Tuning a minibinder against an Agromyces ECF sigma factor

A lone tryptophan stands out at this site, a broad aromatic ring among helices lined with leucines, alanines and charged side chains. The target is an ECF-subfamily RNA polymerase sigma-70 factor from Agromyces, possibly just one domain of it, and the binder is a 63-residue helical miniprotein. All structures and binding outcomes here are computed estimates, and none has been measured.

Target: MSRRQGHDDALERIIAQNLSDLLVFAERRVPHRPDAADALGDALEIVWRRSARVPSDPTAARMYLFVVLRNVIANATRSRRRRSAALERLRTELSVQRTPDPDVRLDVAAAIARLPPPQAELVRLIHWDGFSIAEAATMLSINASTARGKYARARETLKQALATPEQQPRAPQQINTGRMA

Starting binder: MIELLERKIKENNFDGDYEDYKEMFTKAYQEAADEFVETGDKEKFISAVYLILRFMKKIRRKN

Computed backbone of the complex, before any changes:
Amino acid sequence: MSRRQGHDDALERIIAQNLSDLLVFAERRVPHRPDAADALGDALEIVWRRSARVPSDPTAARMYLFVVLRNVIANATRSRRRRSAALERLRTELSVQRTPDPDVRLDVAAAIARLPPPQAELVRLIHWDGFSIAEAATMLSINASTARGKYARARETLKQALATPEQQPRAPQQINTGRMA
Amino acid sequence: MIELLERKIKENNFDGDYEDYKEMFTKAYQEAADEFVETGDKEKFISAVYLILRFMKKIRRKN
């Protein structure tokens, strides 16, 4: 049994174990499902073609898969913006009709989507994708102290957004929503 | 196209290299993706992608 054959078997298993999470990751970061499927396909092709770069450690391999997919999504977004205005306008119209995942059970997903993008991504990596703050920092190419700061700000913003539902027409009155700010 | 890949794996009939099958992989993925877009069935989509990966692994092993 060759070393390459054993590596490809491990790679197949690592990809299979993470496919569902990778798909969800893409769906949360692009305007609609066709774009998510396209991004996933591109990422898998890159990972398979560059199989020697995939770490053998499962946690590191998972991080690598997500970094590749994140980069594919970022590049696809930039390319679409550089295409004709007509194509970009059509995409915007479709995005309005196919907003992000329509049912996330709670207003939490909507509140996360309203965070500044770096903070939203950090929250998703930690709470949906199961990475530690240190791991998420590595994936985003920021140092751990920066990640902790952004995460703390994100948590504070989410705490405030979730403490005052739209059904309350006036400022928050409840003590447990924090000190009034 | 997914059925064609399944048949080729079962028959163990690989008469080309990656470039010979590249268009087939692309079409199979697109077929699975189109169905996923229409149905939202993630498990079926994941299974189809896994089949495509198994086929790609077999082609690389031959080359």
């Amino acid at each position: 049994m060759s070393r390459r054959q054993g590596h490809d078997d491990a790679l197949e298993r690592i990809i299979a174990q993470n496919l569902s999470d990778l798909l969800v990751f893409a769906e949360r970061r692009v305007p609609h499902r066709p774009d998510a499927a396209d991004a996933l396909g591109d990422a898998l092709e890159i990972v398979w073609r560059r199989s020697a770069r995939v770490p053998s450690d499962p946690t590191a391999a998972r991080m690598y898969l997500f970094v590749v997919l994140r980069n594919v999504i970022a590049n696809a977004t930039r390319s679409r913006r550089r295409r004709s205005a007509a194509l970009e306008r059509l995409r915007t119209e479709l995005s309005v009709q196919r907003t992000p995942d329509p049912d996330v059970r709670l207003d939490v997903a909507a509140a996360i989507a309203r965070l500044p993008p770096p903070q939203a991504e950090l929250v998703r990596l930690i709470h949906w994708d199961g990475f530690s703050i240190a791991e998420a920092a590595t994936m985003l190419s920021i140092n751990a102290s920066t990640a902790r700061g952004k995460y703390a700000r994100a948590r504070e913003t989410l705490k405030q957004a979730l403490a005052t539902p739209e059904q309350q027409p006036r400022a928050p009155q409840q003590i447990n929503t924090g000190r009034m700010a | 196209m997914i059925e064609l890949l399944e048949r080729k794996i079962k028959e163990n009939n690989f008469d080309g290299d990656y470039e010979d099958y590249k268009e087939m992989f692309t079409k199979a993925y697109q077929e699975a993706a189109d169905e996923f877009v229409e149905t939202g069935d993630k498990e079926k989509f994941i299974s189809a992608v896994y089949l495509i990966l198994r086929f790609m692994k077999k082609i690389r092993r031959k080359n």

The binder's second helix meets the target around Arg33 to Gly41, while its third runs from target Leu23 past Leu19 and Ile15 to the tryptophan, Trp48. Every mutation is in the binder, and each mutant is built on and compared with the current lead, initially the starting design.

1. Val49 to Gln and Leu53 to Met. The original residues rest on target Leu19 and Ile15, respectively. This mutant is predicted to be a weaker hit than the current lead, and it has no reliable bound pose. A polar amide may suit the greasy leucine poorly, though the more flexible methionine could also contribute.

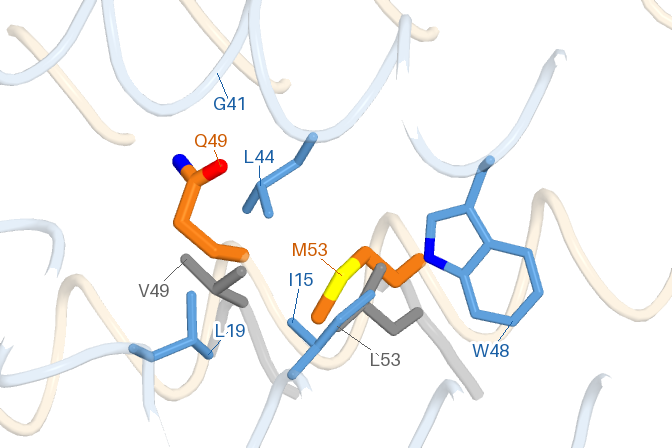
Val49 to Gln and Leu53 to Met near target Ile15, Leu19 and Trp48, with old side chains gray, new ones orange and target residues blue. Each close-up shows one of several predicted models, with close polar atoms joined by dashes; a bond that most other predictions lack is treated as absent in the text.

2. Phe36 to Tyr and Leu53 to Arg. Phe36 lies against target Leu23 and Arg33, and Leu53 against target Ile15. The predicted effect on binding is unfavorable, with the binder's placement uncertain. Putting a charge against isoleucine looks more disruptive than adding a hydroxyl to a ring, but this pair cannot separate the two.

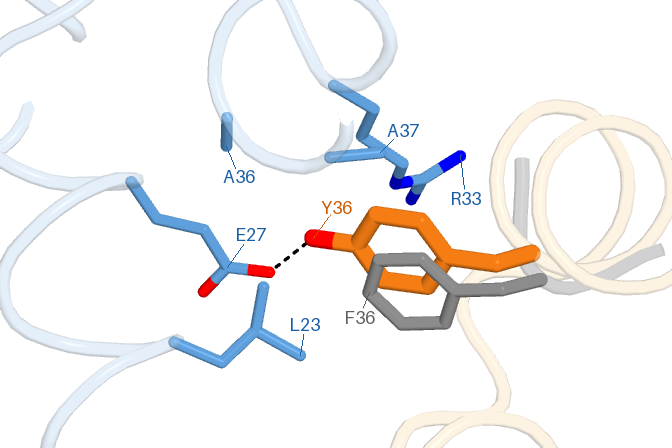
Phe36 to Tyr beside target Leu23, Glu27 and Arg33.

3. Lys42 to Val and Arg60 to Ile. Lys42 touches target Leu23 and forms a salt bridge with Glu27. Arg60 pairs with target Asp8, lies on Trp48, and hydrogen-bonds to Ser51 and the Trp48 backbone. Given these mutations, the model expects diminished binding and offers no dependable pose. Neither replacement can make those polar bonds, which may explain the loss.

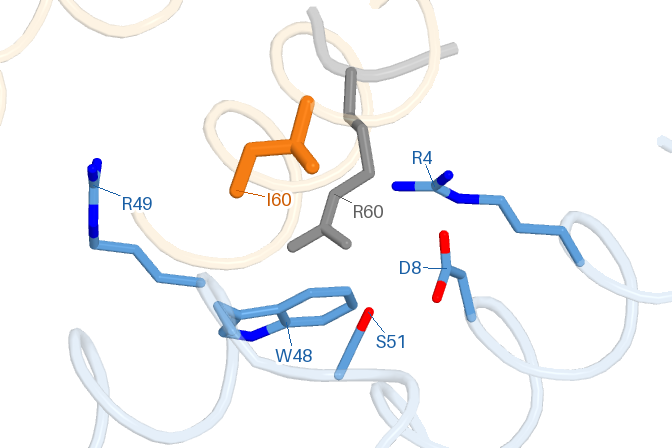
Arg60 to Ile among target Asp8, Trp48 and Ser51.

4. Tyr29 to Arg and Phe36 to Asn. Tyr29 sits on target Gly41 and hydrogen-bonds to the backbone of Ala37 and Gly41, while Phe36 covers target Leu23 and Arg33. Computationally, this mutant binds unfavorably compared with the current lead, and its position is unresolved. Removing both rings probably strips much of the second helix's packing surface.

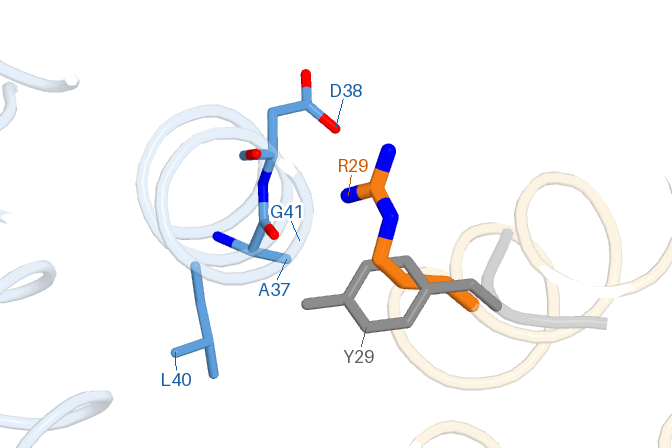
Tyr29 to Arg near target Ala37 and Gly41, with the mutant laid onto the earlier design's pose.

5. Tyr29 to Leu and Arg60 to Ser. Tyr29 bonds to the target's backbone, and Arg60 links target Asp8, Trp48 and Ser51. The prediction is a weaker hit, with no trustworthy complex. Leucine has no hydroxyl and serine has little reach, so two separate parts of the interface may loosen together.

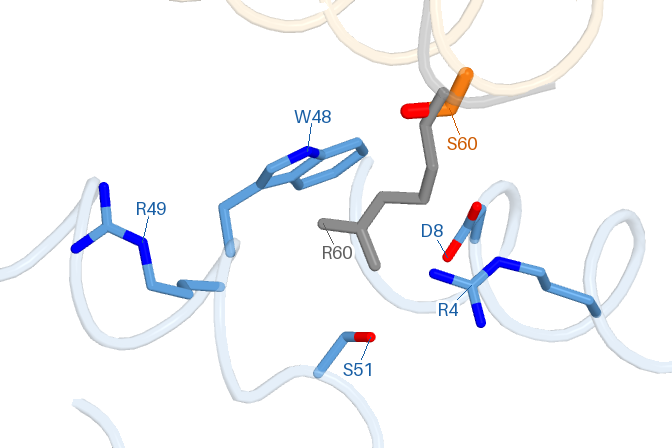
Arg60 to Ser near target Asp8, Trp48 and Ser51, with the mutant superposed on the earlier design's pose.

6. Leu4 to Phe and Ile46 to Val. Leu4, in the first helix, has no consistent target contact, whereas Ile46 touches target Leu19 and Ser20. The computed effect is favorable, and this mutant becomes the current lead. Val46 keeps Leu19 but leaves Ser20, and Phe4 stays off the interface. These contacts do not explain the gain, which could come from either mutation.

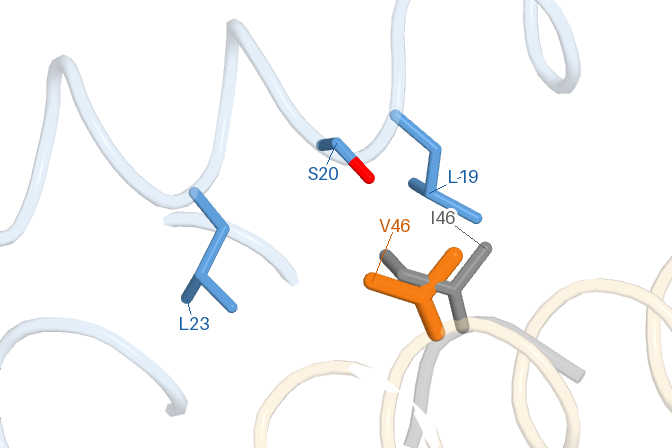
Ile46 to Val beside target Leu19, Ser20 and Leu23.

7. Gly40 to Tyr and Arg61 to Glu. Gly40, in a loop, only grazes target Arg33. Arg61 touches target Gln5 and here forms a salt bridge with Asp9. The model expects binding to decline, and the pose becomes uncertain. Glutamate could repel target Asp9, and the loop may need glycine's flexibility.

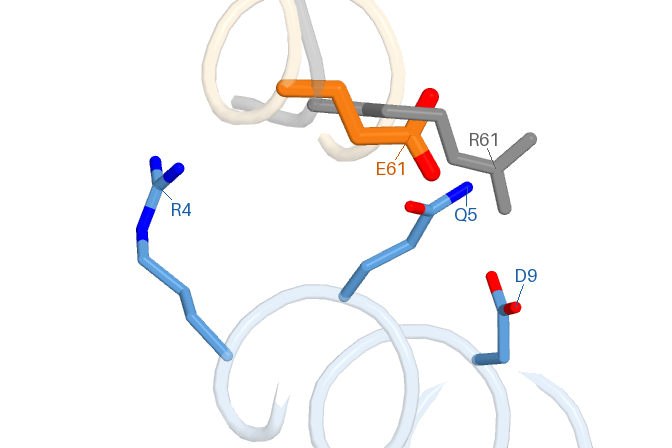
Arg61 to Glu near target Arg4, Gln5 and Asp9.

8. Phe36 to Tyr and Lys42 to Ala. Both original residues touch target Leu23, with Phe36 also on Arg33 and Lys42 paired with Glu27. Computationally, this mutant binds far more favorably than the current lead and replaces it. Tyr36 keeps the ring's contacts, adds target Ala37 and hydrogen-bonds to Glu27, while Ala42 just brushes Leu23. Shortening the lysine may free Glu27 for the hydroxyl, so the credit stays with the pair. Tyr36 also appears in mutant 2, which points to Arg53 or the retained Lys42 as the trouble there.

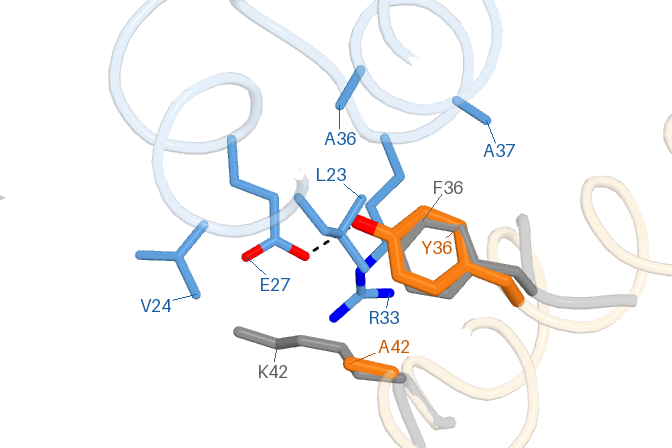
Phe36 to Tyr and Lys42 to Ala around target Leu23, Glu27, Arg33 and Ala37.

9. Asp17 to Ser and Arg60 to Lys. Asp17 is a loop residue with no lasting target contact, and Arg60 engages target Asp8, Trp48 and Ser51. The mutant is predicted to be a comparable hit, so the current lead stays. Ser17 remains off the interface, and Lys60 keeps only the packing on Trp48. A long, positive side chain may matter more here than arginine's particular bonds.

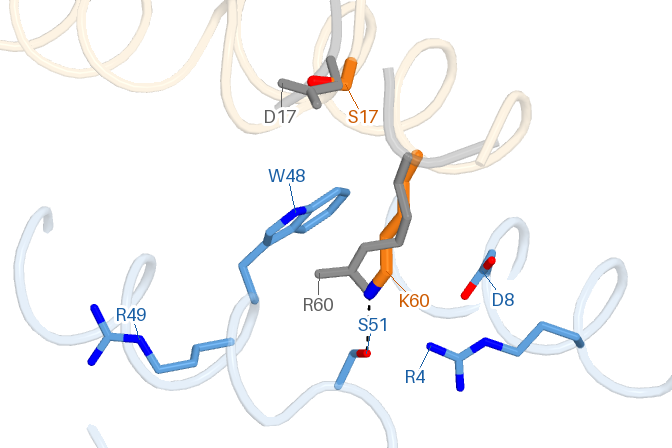
Arg60 to Lys and Asp17 to Ser, shown with target Asp8, Trp48 and Ser51.

10. Val37 to Phe and Val46 to Ile. Val37 nestles against target Arg33 and Pro34, its backbone hydrogen-bonded to Arg33, and Val46 touches target Leu19. The predicted effect is strongly unfavorable, leaving no credible pose. Since the starting design docks with Ile46, crowding by Phe37 is the likelier cause, although undoing Val46 may add to it.

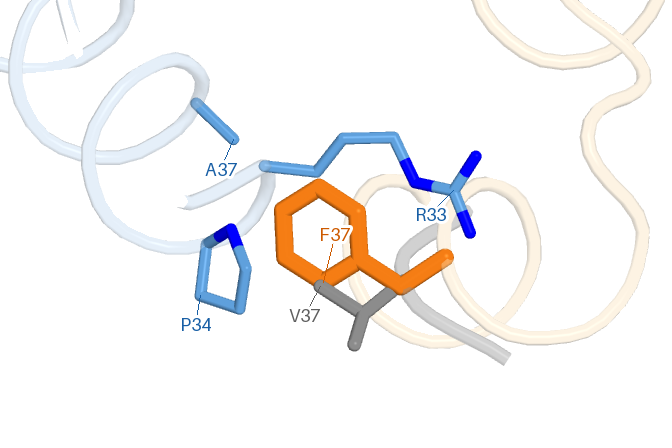
Val37 to Phe beside target Arg33, Pro34 and Ala37.

11. Gly40 to Arg and Arg60 to Glu. Gly40 skims target Arg33, while Arg60 holds target Asp8, Trp48 and Ser51. Given this pair, the model expects greatly diminished binding and cannot place the binder reliably. Each mutation could bring like charges together, Arg40 with target Arg33 and Glu60 with target Asp8.

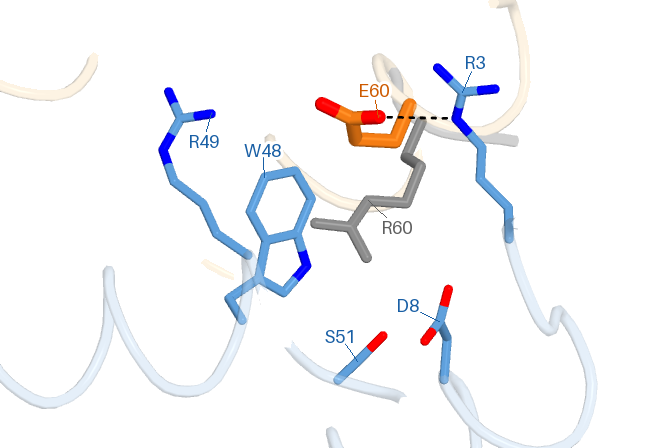
Arg60 to Glu near target Asp8, Trp48 and Ser51.

12. Lys10 to Glu and Val49 to Thr. Lys10 makes no regular target contact, and Val49 rests on target Leu19. In the calculation, this mutant binds comparably to the current lead, which is retained. Glu10 stays clear of the target, and Thr49 still meets Leu19, probably because it shares valine's branched shape, unlike the glutamine of mutant 1. Elsewhere, binder Phe45 gains target Leu40 and binder Arg54 pairs with target Glu12, while Tyr29 loses its contacts. These shifts may offset one another.

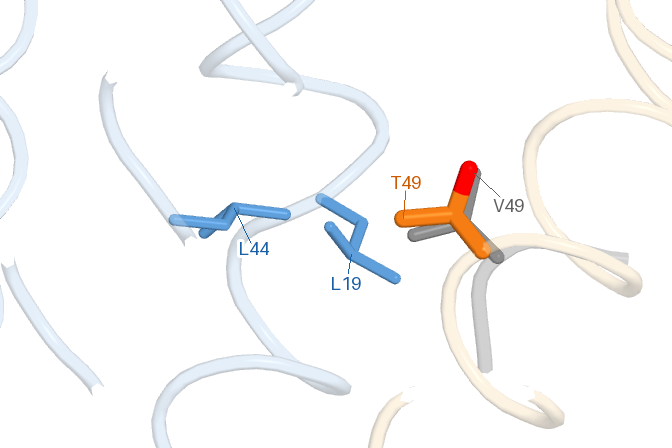
Val49 to Thr beside target Leu19 and Leu44.

13. Tyr50 to Ala and Arg61 to Gln. In the current lead, Tyr50 touches target Glu12 and Ala16 and hydrogen-bonds to Glu12, while Arg61 leans on target Gln5. This mutant is predicted to be a stronger hit and becomes the current lead. Ala50 makes only glancing contact with target Glu12 and Leu19. Gln61 keeps the Gln5 contact and adds hydrogen bonds to its backbone and to target Asp9. The neutral amide may fit this polar end well, though removing the bulky ring could also help.

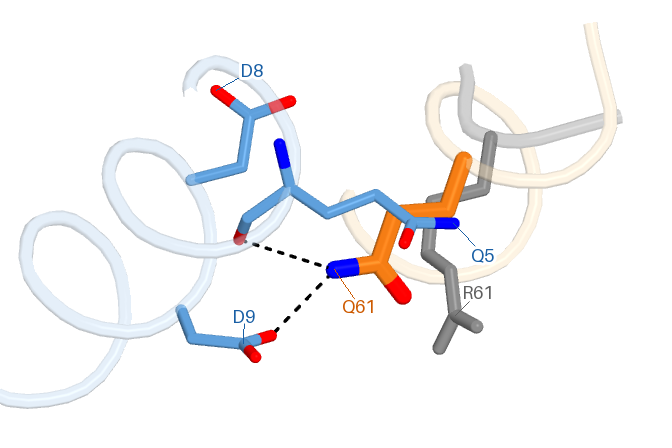
Arg61 to Gln among target Gln5, Asp8 and Asp9.

14. Lys8 to Gln and Leu53 to Ile. Lys8 has no stable target contact, and Leu53 sits on target Ile15. The pair has essentially no predicted effect and is not carried forward. Gln8 stays off the interface, Ile53 touches target Ile15 and Glu12, and binder Arg54 gains a salt bridge with Glu12. Another branched hydrophobic residue apparently serves about as well as leucine.

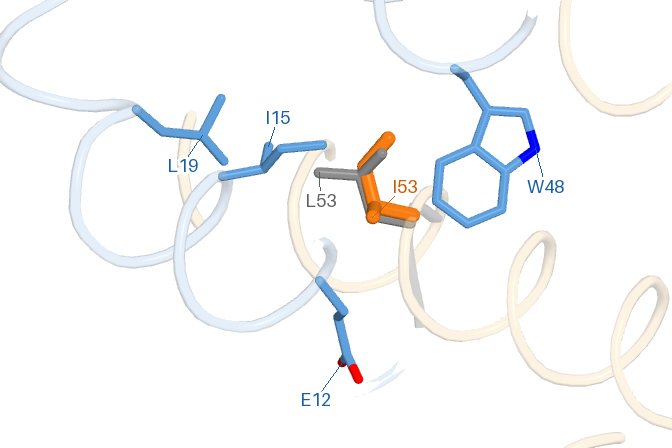
Leu53 to Ile near target Glu12, Ile15 and Leu19.

15. Phe45 to Tyr and Arg60 to Glu. Phe45 lies on target Leu23 and Ala37. Arg60 keeps its bonds to target Asp8, Trp48 and Ser51, despite now touching the like-charged Arg4. The model expects sharply diminished binding. Tyr45 retains its contacts and adds target Leu40, and binder Leu53 reaches Trp48. Glu60 touches and hydrogen-bonds to Trp48 but sits close to the negative Asp8, and binder Gln61 loses its bond to the target Gln5 backbone. Charge reversal is the likely cause, consistent with mutant 11, though Tyr45 is not tested alone.

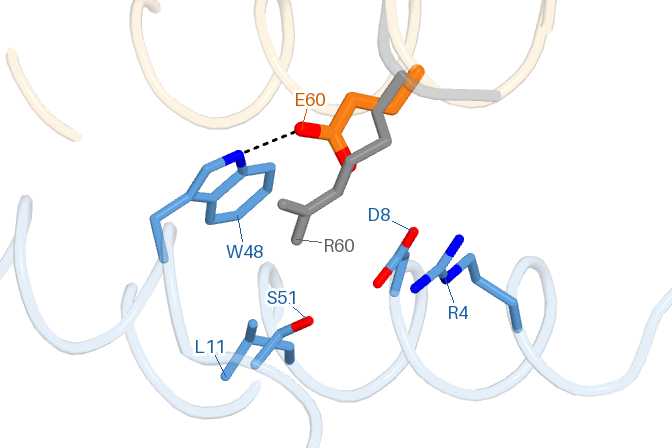
Arg60 to Glu among target Arg4, Asp8, Trp48 and Ser51.

The best design is mutant 13, which carries Leu4 to Phe, Phe36 to Tyr, Lys42 to Ala, Ile46 to Val, Tyr50 to Ala and Arg61 to Gln. It is predicted to bind far better than the starting design, with a confidently modelled interface.

Final binder: MIEFLERKIKENNFDGDYEDYKEMFTKAYQEAADEYVETGDAEKFVSAVALILRFMKKIRQKN

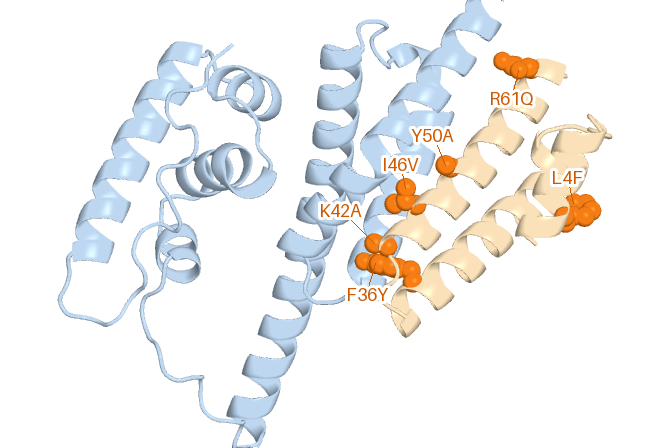
The final complex, with the target pale blue, the binder pale orange and side chains that differ from the start as orange spheres.

So what does this target want? Because all mutations come in pairs, single-position preferences remain inferences. The predictions favor compact, branched residues along target Ile15 and Leu19: Val46, Val or Thr at 49, and Leu or Ile at 53, with Ala50 alongside. Around target Leu23, Glu27 and Arg33, they favor Tyr36 together with Ala42, supported by Phe45 and a small Val37. Tyr29 bonds to the target's backbone, though mutant 12 holds level without that contact.

At target Trp48 and the acidic Asp8, Asp9 and Glu12, the favored arrangement is Arg or Lys at binder position 60 and Gln at 61. Met56 and Lys57, never varied, also cover the tryptophan, with Lys57 pairing with Asp9 and Glu12. The predictions argue against acidic residues at 60 or 61, short neutral ones at 60, long polar or charged ones at 49 and 53, and bulk at 37 or in place of Gly40.